Engineer: The target is a lysozyme from Sphingobacteriaceae, possibly a single domain of it: MRPSEKAIQAIKNREKLRLVSYKLPGEKHYTIGWGHYCDRTPELDRPGARISRAQADAFLMQDVLEKTKALNSFLKVDVSQDVYDALVSTLYQYNPKNLYLRYIFERINFGATVPTIAKLISSIPSNKYNKKARKVDALLATTGKVHDIDTIKV

The starting binder is an 87-residue minibinder: EEEDPDVREMKRVLREAMREYIEQQEETGDNEIARRLRRFMRRNGIDESIDDLLDSDNEDLDQFFLQQEFDSDRFSRRLRRRFRRRR

Structure prediction before any mutation:
């Protein structure tokens, strides 16, 4: 399966665009664009690196493609486009090998309902902002609507 | 404010899988997961036994799970075994 524009919109709404690299406390590498982590982009893994909007969009699509390849390798059953888009949006922020995502993938492979999948996504431990992000993903899975993260209450 | 049954089940299953991994590793002498957990406990000031921690609702344990990358095939097989027992 492939992500729809809904998955891309959910990611862009959450990640916000930064055209100059920045480094969060405790992280090993710089970040740029739509949340592109520069662990494998050494030319940008420095203070003051700059990219264009077009470069940011290209990194986003490369990163999404990588996450969709991982997702497609773990899913053994068909899911709705809305569920798929929610999973891609969630995976953008996580290593697909973490225990919570592995549990969710197995529940899907054993026939979990969409309401259950959405509840599990929204329960992944996270800070307040990322709890809003998971709620957006859960609502995308259940309703097919991409909510504005800035309007979500948690 | 009751926790959703599906979420409670996820937490329970992850804790049971971790306990089984630790027990299996102690039998073979490979304590990698237990070492990671004890290191995490020291860094976070957790002064409990592993068994007591795994039986608790400690939020620090949820952070430990979030940070772990396990051999995906072994972990997935343990999860699948638990789901097949639902009869």
């Amino acid at each position: 399966m492939r992500p729809s524009e809904k998955a891309i919109q959910a990611i862009k709404n959450r990640e916000k665009l930064r055209l100059v690299s920045y480094k969060l406390p405790g992280e090993k590498h710089y970040t740029i664009g739509w949340g592109h982590y520069c662990d494998r982009t050494p030319e940008l893994d420095r203070p003051g690196a700059r990219i264009s909007r077009a470069q940011a969009d290209a990194f986003l699509m490369q990163d999404v493609l990588e996450k969709t390849k991982a997702l497609n390798s773990f899913l053994k059953v068909d899911v709705s486009q809305d569920v798929y888009d929610a999973l891609v949006s969630t995976l953008y922020q996580y290593n697909p090998k973490n225990l919570y995502l592995r549990y969710i993938f197995e529940r899907i492979n054993f026939g979990a309902t969409v309401p259950t999948i959405a509840k599990l996504i929204s329960s992944i431990p996270s800070n307040k902002y990322n709890k809003k992000a998971r709620k957006v993903d859960a609502l995308l899975a259940t309703t097919g609507k991409v909510h504005d993260i800035d309007t979500i209450k948690v | 404010e009751e926790e959703d049954p599906d979420v409670r089940e996820m937490k329970r299953v992850l804790r049971e899988a971790m306990r089984e991994y630790i027990e299996q590793q102690e039998e073979t002498g490979d304590n990698e997961i237990a070492r990671r957990l004890r290191r995490f406990m020291r860094r976070n000031g957790i002064d409990e036994s592993i068994d007591d921690l795994l039986d608790s609702d400690n939020e620090d344990l949820d952070q430990f799970f979030l940070q772990q990358e396990f051999d995906s095939d072994r972990f997935s097989r343990r999860l699948r075994r638990r789901f097949r027992r639902r009869r």

What does the site look like?

Analyst: The target offers a helical face with L99, Y100, Y103, F110 and L120 among the charged R102, E106, R107 and K119, bordered by loops carrying N95, N98 and P125. The binder meets it mainly with helices 1, 4 and 5. Here, positions up to 87 are the binder's and higher ones the target's. Every structure and every effect on binding comes from a model, with no experiment behind it.

Engineer: Take M10->V/F70->S/S76->R. M10 lies against Y100, Y103 and L120, F70 touches L99, and S76 hydrogen-bonds to R102.

Analyst: Predicted binding is sharply reduced, and the model cannot place the binder reliably. Shrinking two hydrophobic residues and putting arginine beside R102 could each contribute.

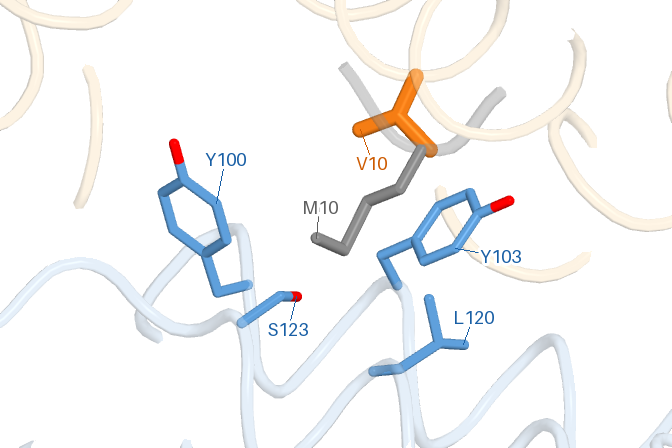
M10->V overlaid on the parent's pose near Y100, Y103, L120 and S123, with the old side chain gray, the new one orange and target residues blue. Each close-up shows one of several predicted models, with close polar atoms joined by dashes; some don't hold up in repeat predictions, and the text doesn't count them.

Engineer: What about R80->L/F83->S in helix 5? R80 pairs with E106 and touches F110, while F83 contacts Y103, E106, R107 and F110.

Analyst: Predicted binding is essentially unchanged, so the parent stays. L80 keeps F110 but loses the salt bridge, and S83 only grazes Y103. New contacts from L66 to I124 and F70 to N98 may compensate.

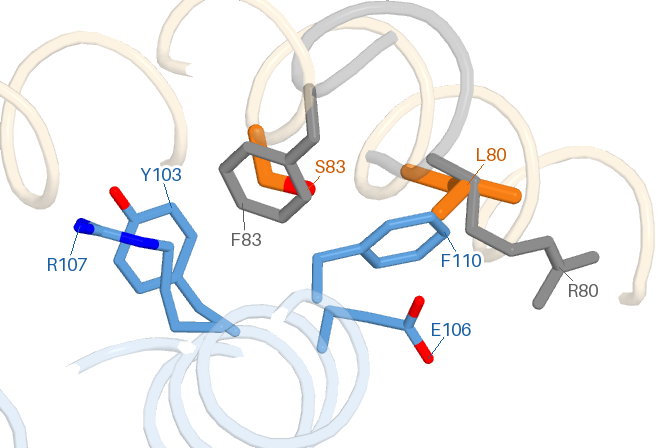
R80->L/F83->S beside Y103, E106, R107 and F110.

Engineer: And M10->W/V13->L/S76->K? M10 and V13 both touch Y103, and S76 bonds to R102.

Analyst: This variant underperforms badly in silico, with no dependable binding geometry. Tryptophan may crowd the space methionine fits, and lysine may repel R102, but the effects cannot be separated.

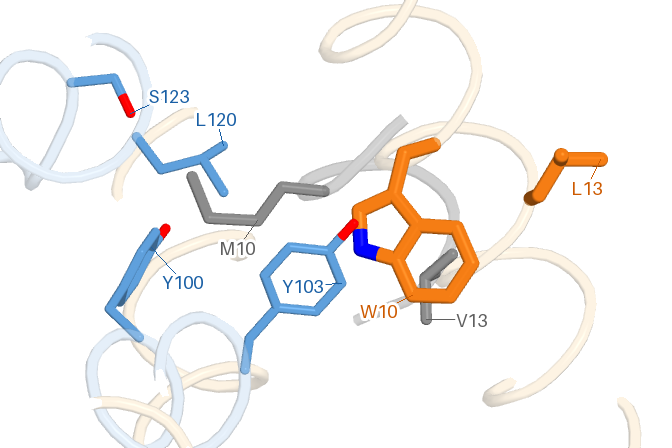
M10->W/V13->L overlaid on the parent's pose near Y100, Y103, L120 and S123.

Engineer: In M18->I/A34->D/R36->K, M18 brushes L99, and the helix 2 pair makes no consistent target contact.

Analyst: The modelled interface is about as good as before, and the parent is kept. I18 settles against L99 while F65 loses Y100, perhaps an even trade. D34 and K36 remain off the interface.

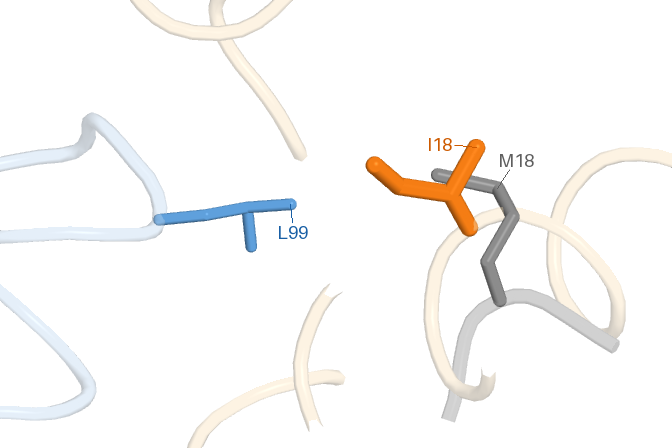
M18->I beside L99.

Engineer: How does S76->V fare alone, replacing the serine that bonds to R102?

Analyst: Predicted binding is improved, and this becomes the parent. V76 rests against R102 and E106. Charged side chains have nonpolar stems, and covering them is probably worth more here than an exposed hydrogen bond.

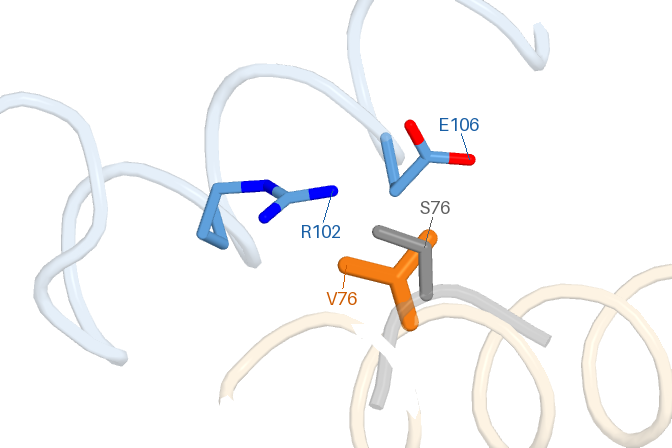
S76->V beside R102 and E106.

Engineer: Next is L66->S/S72->P. L66 touches Y94, Y100, I124 and P125, and S72 hydrogen-bonds to R102 and the K97 backbone.

Analyst: The modelled interface improves, and both substitutions carry forward. S66 keeps Y100 and P125, bonds to the P125 backbone, and uses its own backbone to bond to N98. P72 sits against K97 and R102. Serine may suit the loop's exposed polar groups, and proline may stiffen the start of helix 5, though neither is tested alone.

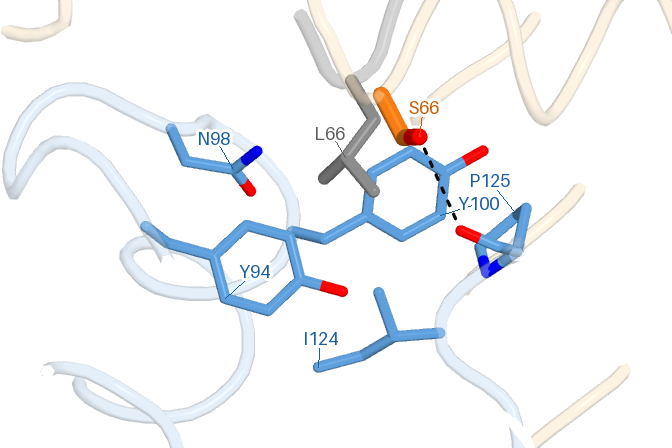
L66->S among Y94, N98, Y100, I124 and P125.

Engineer: R87->Q changes the last residue, which has no lasting contact with the target.

Analyst: It outperforms the parent in silico and replaces it. Q87 reaches F110, extending coverage of that ring. Removing a positive charge from an arginine-rich tail near the target's R107 may also help.

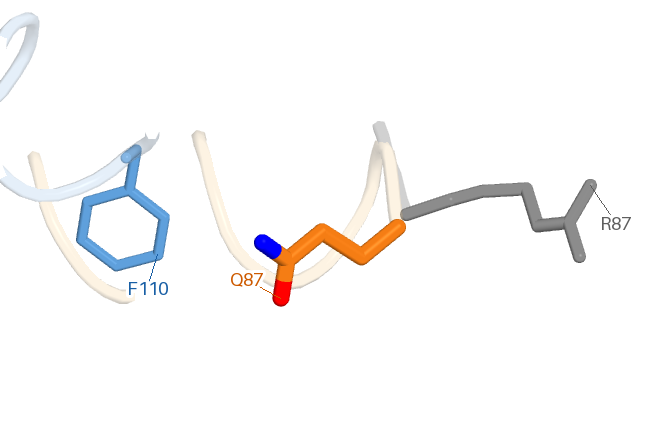
R87->Q beside F110.

Engineer: What of Y21->Q in helix 1? Y21 also lacks a regular target contact.

Analyst: Predicted binding is reduced, so Y21 stays. Q21 only skims L99, while F65 loses L99 and E69 loses its close fit against N95. The tyrosine may support the binder's own fold, though the contacts don't establish that.

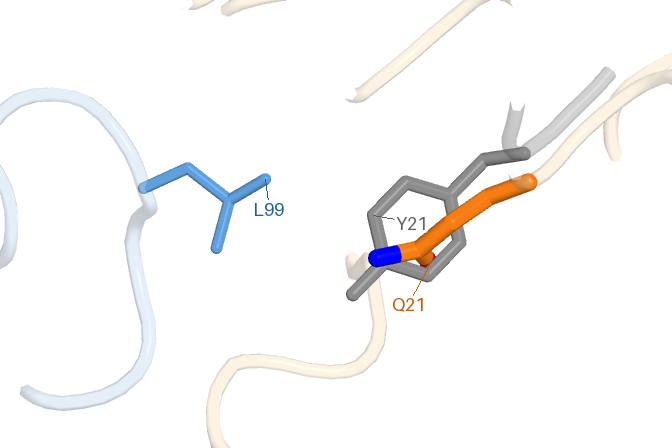
Y21->Q near L99.

Engineer: Consider S66->D/E69->V. S66 bonds to N98 and P125 and touches Y100, and E69 hydrogen-bonds to N95.

Analyst: The modelled interface deteriorates, and the variant is dropped. D66 bonds to N98 but gives up Y100 and P125, and V69 no longer engages N95. Aspartate cannot donate to a backbone carbonyl as serine can, and valine's side chain makes no hydrogen bonds, so either could be responsible.

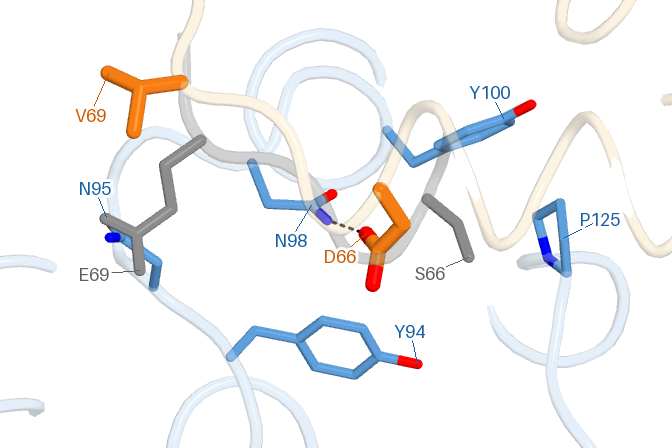
S66->D/E69->V near Y94, N95, N98, Y100 and P125.

Engineer: V13->A trims a residue lying against Y103.

Analyst: Predicted binding is greatly reduced, and valine remains. A13 still touches Y103, but E9 loses its hydrogen bond to Y103 and its salt bridge with R107. Bulk at position 13 probably helps seat helix 1 so those bonds can form.

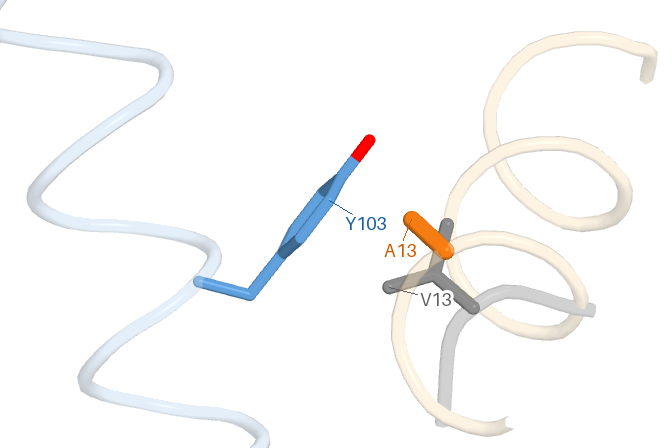
V13->A beside Y103.

Engineer: What happens with L14->V/F65->I? L14 contacts L99, Y100 and Y103, and F65 contacts L99.

Analyst: The pair outperforms in silico and joins the parent. V14 keeps L99 and Y100 but not Y103, I65 just brushes Y100, and D6 loses its hydrogen bond to T116. These thinner contacts don't explain the gain.

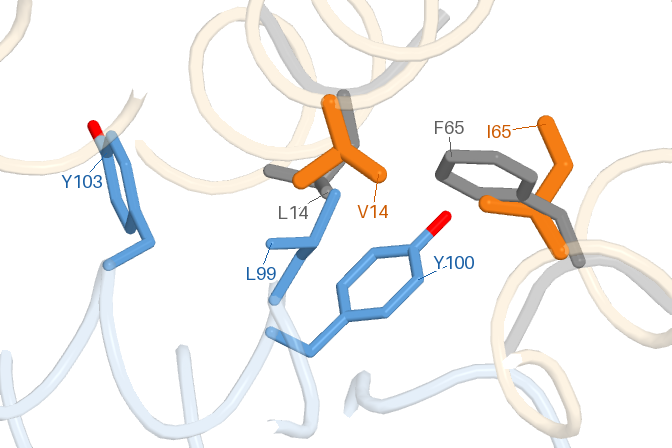
L14->V/F65->I near L99, Y100 and Y103.

Engineer: In R80->Y/R84->F, both arginines touch F110, and R80 also pairs with E106.

Analyst: The modelled interface deteriorates severely, so the arginines stay. The binder shifts, with Y80 reaching L99, R102, Y103 and E106, and F84 lying against Y103, E106, R107 and F110. E9 loses its bonds to Y103 and R107, and P72 leaves K97. The rings seem to gain their contacts by pulling the binder out of register.

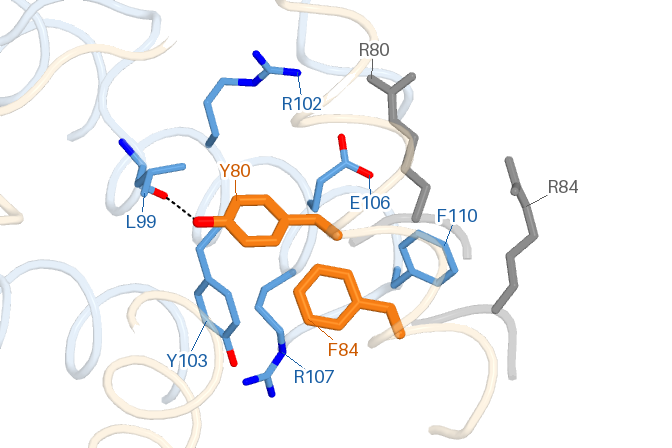
R80->Y/R84->F with the old binder overlaid on the new pose, near L99, R102, Y103, E106, R107 and F110.

Engineer: And A17->G, where alanine makes only glancing contact with L99?

Analyst: Predicted binding is effectively unchanged, and the parent stands. G17 is just as marginal to L99, and D6 gains a salt bridge with K119. The methyl group apparently contributes little.

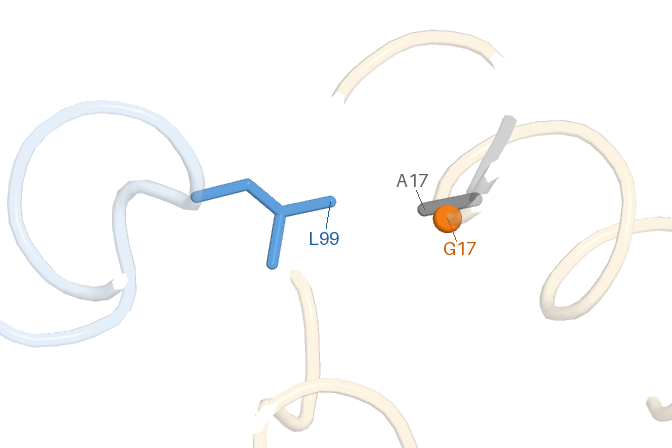
A17->G near L99.

Engineer: Now V13->L/M18->V/Q67->G. V13 touches Y103, while M18 and Q67 have no persistent target contact in this parent.

Analyst: Predicted binding is improved, giving a new parent. L13 holds Y103, E9 now also lies against that ring, and V18 and G67 stay off the target. A benefit from leucine would fit the loss seen with alanine, but it is not isolated, and it also appears in the earlier variant with W10 and K76.

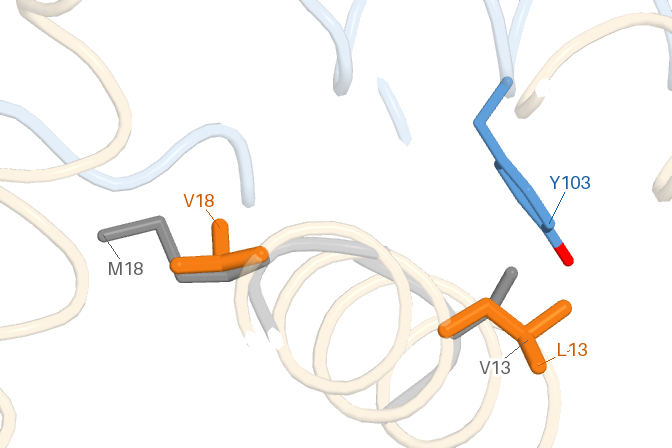
V13->L/M18->V, with Y103 shown.

Engineer: In V7->S/V14->M/D62->M, the old residues touch S123, L99 with Y100, and P125, respectively.

Analyst: It underperforms by a wide margin in silico and is set aside. No trustworthy complex emerges, so the cause is unclear. Methionine may crowd position 14, or the changes at 7 and 62 may loosen the interface's edge.

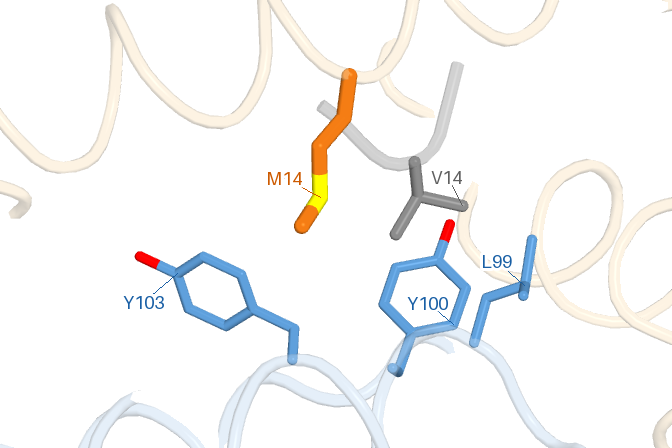
V14->M overlaid on the parent's pose near L99, Y100 and Y103.

Engineer: Which design is best overall?

Analyst: The one carrying V13->L/L14->V/M18->V/F65->I/L66->S/Q67->G/S72->P/S76->V/R87->Q. Its interface is confidently modelled, and its predicted binding is far better than the start's. Its sequence is: EEEDPDVREMKRLVREAVREYIEQQEETGDNEIARRLRRFMRRNGIDESIDDLLDSDNEDLDQFISGQEFDPDRFVRRLRRRFRRRQ

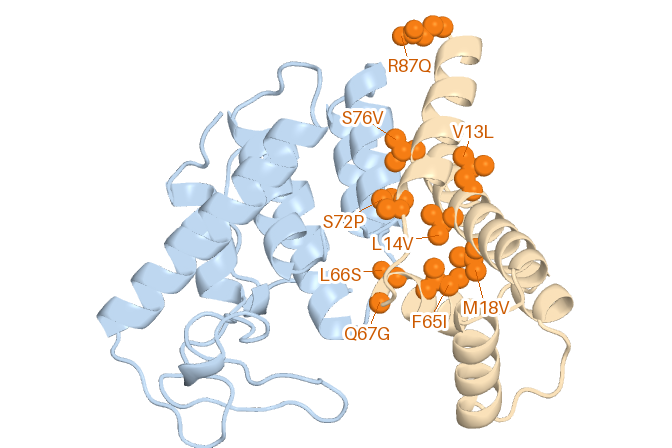
The final complex, with the target pale blue, the binder pale orange and side chains differing from the start as orange spheres.

Engineer: So what does this target want from a binder?

Analyst: The predictions favor an aliphatic helix 1 face over L99, Y100 and Y103: methionine at 10, leucine or valine at 13, and valine at 14. Acidic D4, D6 and E9 flank it, meeting K119 and R107. At the target's loops, they favor hydrogen bonding from serine at 66 and glutamate at 69, with F70 and F75 covering L99. Along helix 5, they favor proline at 72, valine at 76 against R102 and E106, and glutamine at 87 against F110. R80 and F83 make broad contacts, yet can be replaced together at little predicted cost.

They argue against alanine at 13, glutamine at 21, aspartate at 66 combined with valine at 69, and paired aromatics at 80 and 84. Replacing M10 or putting a positive charge at 76 also looks risky, though those changes only appear together.